A tyrosine on a strand was the lone aromatic residue in this otherwise largely aliphatic and basic site on a DUF3467 domain-containing protein from Nitrospirota.

Target: MSDATDQTISLNVRLKPSESSAHPRATNYTNVGVAQGIAYVDFGFIEPTALAAIAKTAKDGQATPKGLDGALVTRVAMSVDVLARLHQQIQQVLVGLRDARQPKPRASA

Starting 82-residue minibinder: SIWEEYLNRARILIRAALEGYADSSPEKAAEVAFDMVKDNPMLRKAAISYLKQNIDFASSEKVYEVYEKLLEMLEEYDAANN

The two are predicted to dock like this:
């Protein structure tokens, strides 16, 4: 069964947490761009109360909001091929979420 | 691009309406979002595009209700106003 020409090596990759990465950080805003062959992915957080204030201002008939500031939680840089891999991973997750949504509620098991 | 700027603005305004009103009244949240985006044709069309892409990923039943109602309102308005 061993094939002498099959030299594929399978490696398990483990990402070890550090103090700065031990706990997930909440984000609710993203931006992706490419500059000079490098992709930059920004993860931000816009305070929900700032968002709610925009809607309340509009409901009260006041002027359209000017600018909106959020906190940059982290920025990562990656090569375009890593970005493409990330896209594939995200797509798989979203397809799975969409597929799981369809059925009528299941009877309690 | 200019389209991406409209998509981003529409996303933020819809998020603002959700944060402001979705828990208390999904219908009110939809009305507020509608009023914020309906009068600018590019923003209206961007909001429709965003809703179609995101309705299946609504985080709660209340958010889904907002998206569904808002999309209905915007599509009817867009058909009537080109």
């Amino acid at each position: 069964m061993s094939d002498a020409t099959d030299q594929t090596i399978s490696l398990n990759v483990r990402l070890k947490p550090s103090e700065s990465s031990a706990h997930p950080r909440a984000t609710n805003y993203t931006n992706v761009g490419v500059a000079q062959g490098i992709a930059y992915v920004d993860f931000g957080f816009i305070e929900p109360t700032a968002l709610a204030a925009i809607a309340k201002t509009a409901k009260d008939g006041q002027a359209t909001p000017k600018g909106l500031d959020g906190a940059l939680v982290t920025r990562v840089a990656m090569s375009v091929d890593v970005l493409a891999r990330l896209h594939q991973q995200i797509q798989q997750v979203l397809v799975g979420l969409r597929d799981a949504r369809q059925p009528k509620p299941r009877a309690s098991a | 691009s200019i389209w991406e700027e409209y998509l981003n603005r529409a996303r933020i305004l819809i998020r603002a309406a959700l944060e402001g009103y979705a828990d208390s009244s999904p219908e009110k949240a939809a009305e507020v979002a509608f009023d914020m985006v309906k009068d600018n044709p590019m923003l209206r069309k961007a909001a429709i595009s965003y809703l179609k892409q995101n309705i299946d990923f609504a985080s709660s039943e209340k958010v889904y209700e907002v998206y569904e109602k808002l999309l209905e309102m915007l599509e009817e308005y867009d058909a009537a106003n080109n």

All structures were computed rather than measured, so every effect on binding is a prediction.

## Variant 1

Arg15→Met/Val63→Thr/Glu72→Asp replaced an arginine in binder helix 1 that hydrogen-bonded to the backbone of target Asn28, and two non-contacting helix 4 residues. In short, binding was predicted to improve, and this became the baseline. Met15 lay against target Asn28 and Leu51, plausibly suiting that hydrophobic edge, though its contribution was not isolated.

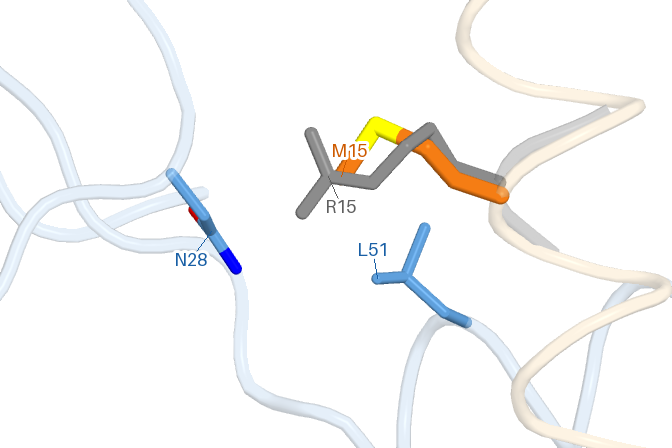
Arg15→Met, old side chain gray and new orange, with target Asn28 and Leu51 in blue. The close-ups each come from a single predicted structure, whose polar contacts are dashed; the description keeps to bonds found in a majority of the models.

## Variant 2

In Ala16→Ser/Ile55→Leu/Glu65→Val, the helix 1 alanine had rested on target Leu51 and Ile54; the others made little or no contact. The predicted interface was far worse than the baseline's. Ser16 added hydrogen bonds to the target backbone, while binder Asn8 lost target Tyr29. The contacts did not reveal which change was responsible.

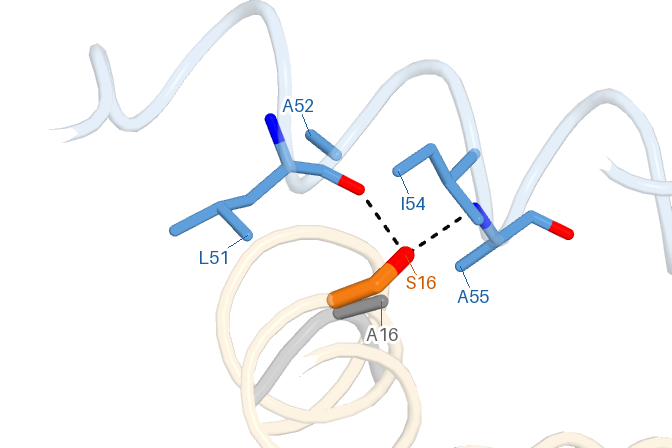
Ala16→Ser with target Leu51, Ile54 and Ala55.

## Variant 3

Ala16→Ile/Ala58→Glu/Glu61→Gln changed the same alanine, a loop residue grazing target Arg101, and a non-contacting glutamate. Modelled with the target, this seemed a much weaker binder. No reliable pose emerged; isoleucine may have crowded the target helix.

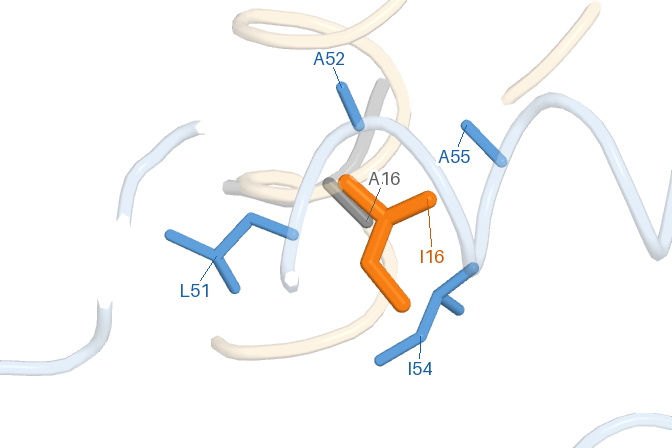
Ala16→Ile overlaid on the baseline pose, with target Leu51, Ile54 and Ala55.

## Variant 4

Arg11→Gly/Leu13→Ile/Met15→Asp altered helix 1 residues that respectively touched target Tyr29, grazed Ile54, and spanned Asn28 and Leu51. For this binder, the changes were predicted to hinder binding greatly. None of the new residues kept steady contact. Glycine may have loosened the helix, and aspartate probably suited the leucine poorly.

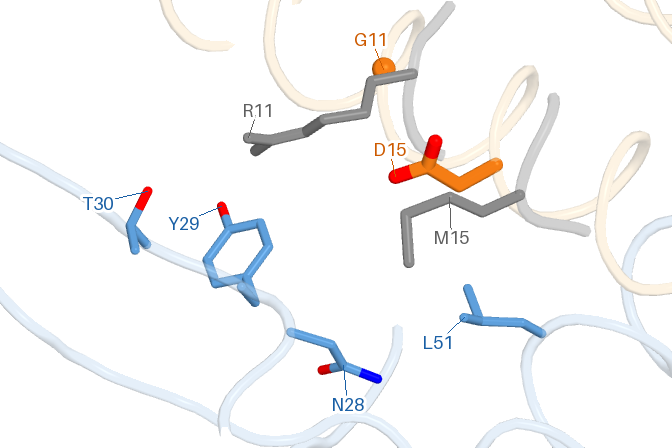
Met15→Asp and Arg11→Gly with target Asn28, Tyr29 and Leu51.

## Variant 5

Before Ala17→Ile/Glu19→Gly/Phe57→Trp, the alanine grazed target Ala55, the glutamate covered Pro48, Leu51 and Ala52, and the loop phenylalanine met Leu94, Leu97 and Arg98. With these changes, predicted binding fell sharply. The binder could not be placed confidently, leaving crowding and lost packing as guesses.

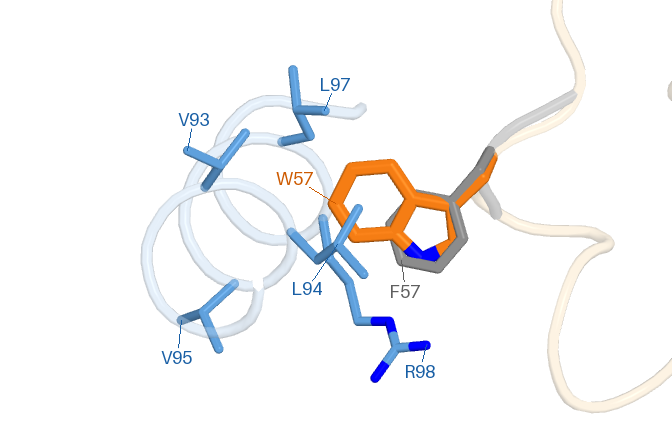
Phe57→Trp overlaid on the baseline pose, with target Leu94, Leu97 and Arg98.

## Variant 6

Ala16→Ser/Gly20→Ala/Tyr21→Phe changed the alanine on target Leu51 and Ile54, a glycine whose backbone hydrogen-bonded to Lys56, and a tyrosine against Ala55, Lys56 and Lys59. If adopted, it would roughly have matched the baseline's predicted binding; the baseline stayed. Ser16 again hydrogen-bonded to the target backbone, Ala20 met target Ala52 and Lys56, and Phe21 kept the tyrosine's partners. Serine thus seemed tolerable, at least in this company.

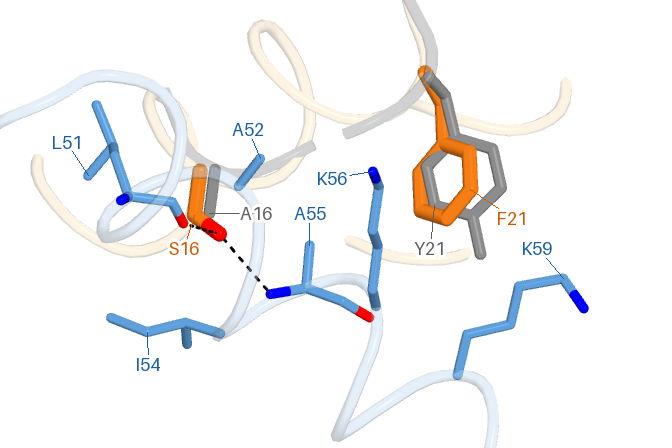
Ala16→Ser and Tyr21→Phe with target Leu51, Ala55 and Lys59.

## Variant 7

Asn8→Gln/Leu13→Lys/Ile55→Val replaced an asparagine hydrogen-bonded to target Tyr29 and residues brushing target Ile54 and Arg101. In brief, predicted binding was about unchanged, and the baseline stood. Gln8 retained the bond and reached the backbone of target Thr30, suggesting that either amide could serve.

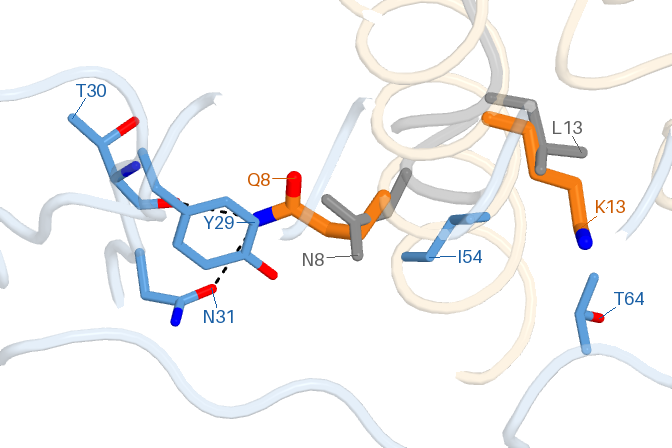
Asn8→Gln and Leu13→Lys with target Tyr29, Thr30, Ile54 and Thr64.

## Variant 8

Asn8→Tyr/Ala16→Val/Phe57→Trp enlarged residues facing target Tyr29, Leu51 and Leu94, respectively. The computed interface fell far below the baseline's. The pose was uncertain, so excess bulk was only a possible cause.

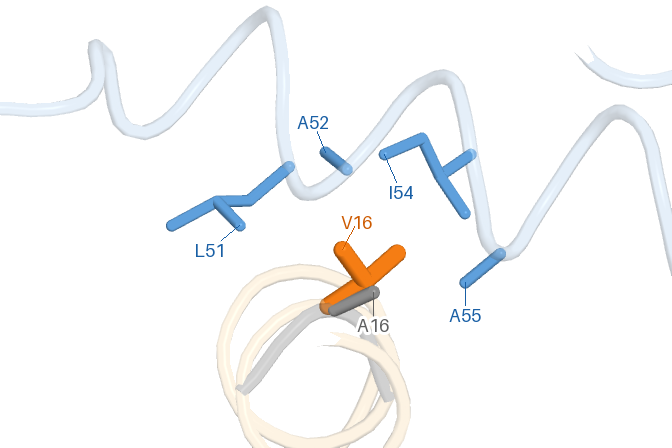
Ala16→Val overlaid on the baseline pose, with target Leu51, Ile54 and Ala55.

## Variant 9

In Arg11→Ile/Met15→Tyr/Glu61→Tyr, the arginine had touched target Tyr29, the methionine Asn28 and Leu51, and the glutamate nothing steadily. The modelled complex suggested a weaker binder. Tyr61 reached target Pro105, but Ile11 lost contact and Tyr15 kept only Leu51, perhaps leaving the target strand less well covered.

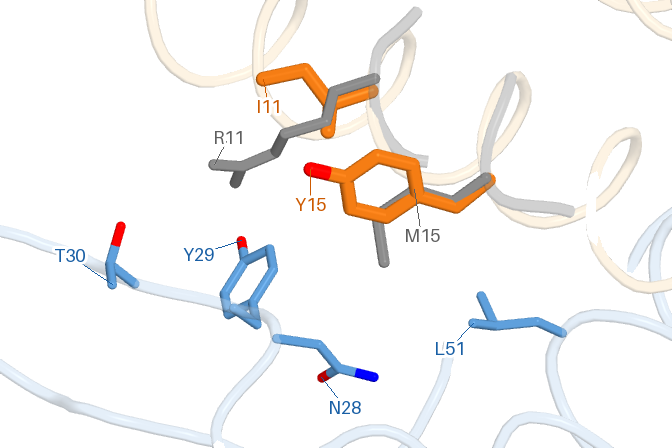
Met15→Tyr and Arg11→Ile with target Asn28, Tyr29 and Leu51.

## Variant 10

Asn8→Asp/Arg11→Gln/Tyr21→Phe changed neighbours of target Tyr29 and the ring against target Ala55, Lys56 and Lys59. For this binder, the set was predicted to help binding, and it became the baseline. Asp8 and Phe21 preserved their predecessors' contacts, Gln11 merely grazed target Asn28, and binder Leu71 gained target Arg106. Aspartate may accept the tyrosine's hydrogen bond better, and a more negative binder may suit this basic site, but no change was tested alone.

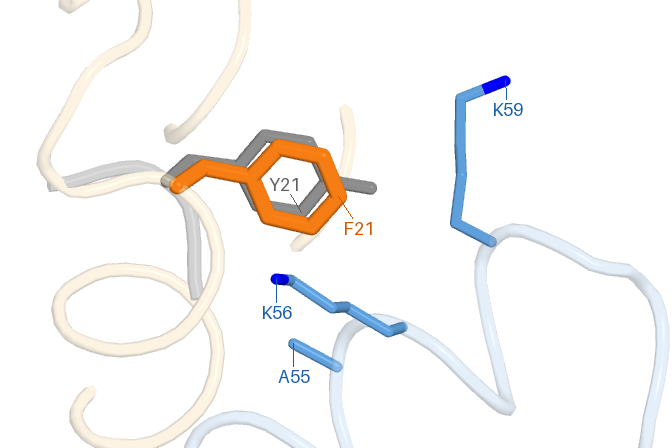
Tyr21→Phe with target Ala55, Lys56 and Lys59.

## Variant 11

Ala17→Glu/Leu71→Phe/Asp72→Glu altered the alanine near target Ala55 and helix 4 residues now holding target Arg106 by packing and a salt bridge. In their presence, modelled binding appeared greatly diminished. Both helix 4 positions let go. Glu17 pressed on target Ala55, possibly displacing binder Phe21, which lost that residue and Lys56.

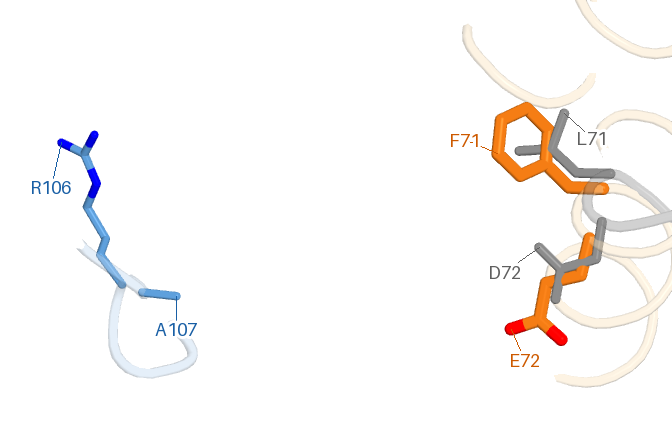
Asp72→Glu and Leu71→Phe with target Arg106 and Ala107.

## Variant 12

Ala16→Leu/Ile55→Tyr/Glu68→Tyr replaced the alanine on target Leu51 and Ile54, the isoleucine brushing Arg101, and a helix 4 glutamate engaging Arg106 and Ala107. Had it gone ahead, it would have displaced a far better predicted binder. No dependable pose resulted; leucine, like isoleucine and valine, may have been too large here.

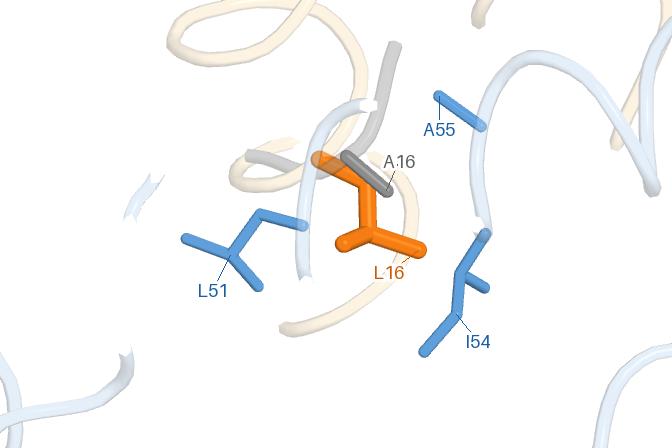
Ala16→Leu with target Leu51, Ile54 and Ala55.

## Variant 13

Glu19→Lys/Phe21→His/Asp56→Trp changed residues lining the target's Pro48–Lys59 helix and a loop aspartate that salt-bridged target Arg98 and hydrogen-bonded through its backbone to Arg101. In short, much worse binding was predicted. Placement was unreliable, but removing acids beside a basic surface may have hurt.

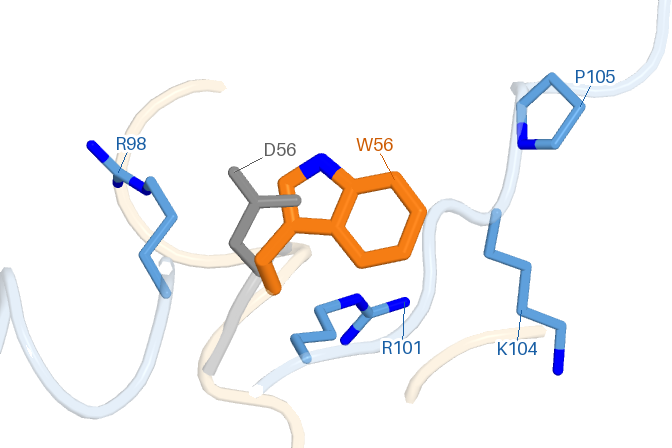
Asp56→Trp overlaid on the baseline pose, with target Arg98 and Arg101.

## Variant 14

Arg9→Leu/Phe21→Pro/Asp72→Glu replaced a non-contacting arginine, the ring on target Ala55, Lys56 and Lys59, and the aspartate paired with target Arg106. The predicted interface was worse than the baseline's. Neither Pro21 nor Glu72 held its partners; proline probably lacked the reach and may have distorted helix 1.

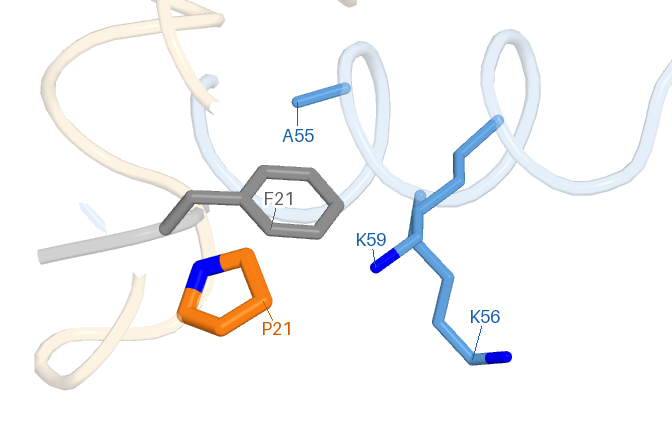
Phe21→Pro with target Ala55, Lys56 and Lys59.

## Variant 15

Phe21→Trp/Met36→Trp/Tyr64→Asp changed that same ring, a helix 2 methionine on target Ala55 and Ala58, and a helix 4 tyrosine on target Arg101 and Lys104. In the modelled complex, it seemed a far weaker binder. Trp36 spread to target Ile54 and Thr64, and Asp64 salt-bridged both basic residues. However, Trp21 lost target Lys56, and binder Glu61 lost its bridge to Lys104. The contacts did not explain so large a drop.

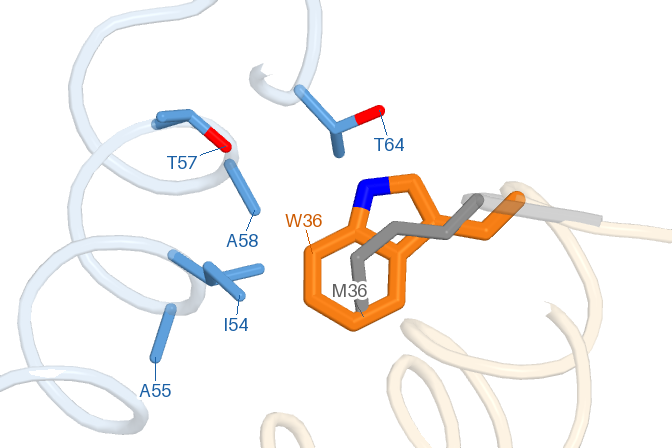
Met36→Trp with target Ile54, Ala55, Ala58 and Thr64.

## Variant 16

Glu19→Asp/Leu71→Ala/Asp72→Glu altered the glutamate over target Pro48, Leu51 and Ala52 and the pair holding target Arg106. For this binder, the changes were predicted to hinder binding severely. Asp19 kept its partners, but binder Ala71, Glu72 and Glu75 lost Arg106, while Glu61 and Tyr64 lost target Lys104. A loosened helix 4 interface seemed the likeliest cause.

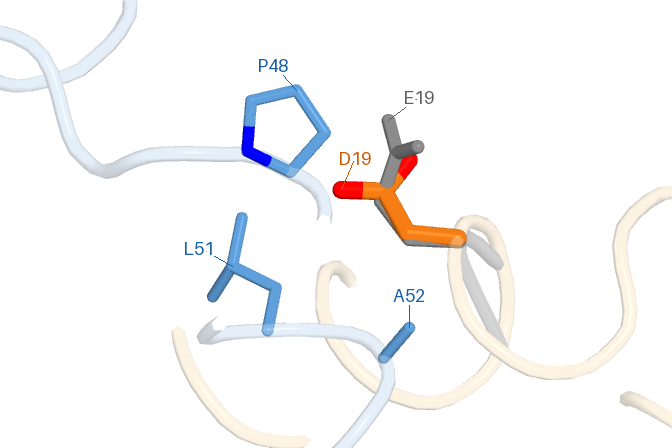
Glu19→Asp with target Pro48, Leu51 and Ala52.

## What the predictions favored

Variant 10 was the best design, with far better predicted binding than the start and a confidently modelled interface. It carried Asn8→Asp/Arg11→Gln/Arg15→Met/Tyr21→Phe/Val63→Thr/Glu72→Asp.

Final sequence: SIWEEYLDRAQILIMAALEGFADSSPEKAAEVAFDMVKDNPMLRKAAISYLKQNIDFASSEKTYEVYEKLLDMLEEYDAANN

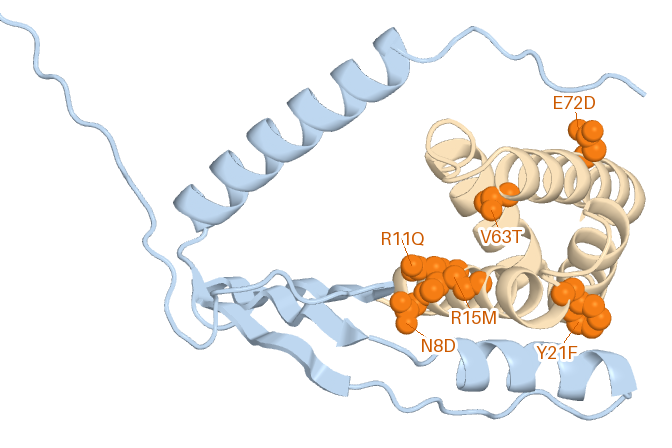
The final complex, target pale blue and binder pale orange, with side chains that differ from the start as orange spheres.

Along binder helix 1, the predictions favored a hydrogen-bonding side chain at 8 for target Tyr29, with Ile12 packed alongside, and methionine at 15 for target Asn28 and Leu51. Against the target's Pro48–Lys59 helix, they favored a small residue at binder position 16, Glu19, phenylalanine or tyrosine at 21, and Met36.

In the binder's loop, Phe57 covered target Leu94 and Leu97 while Asp56 paired with Arg98. On helix 4, acids at 61, 72 and 75 met target Lys104 and Arg106, supported by packing from binder Tyr64, Glu68 and Leu71.

Because changes came in groups, individual liabilities remained inferences. The predictions favored avoiding bulky side chains at binder positions 16 and 17, glycine or proline substitutions in helix 1, tryptophan at the interface, and changes that released the target's basic tail.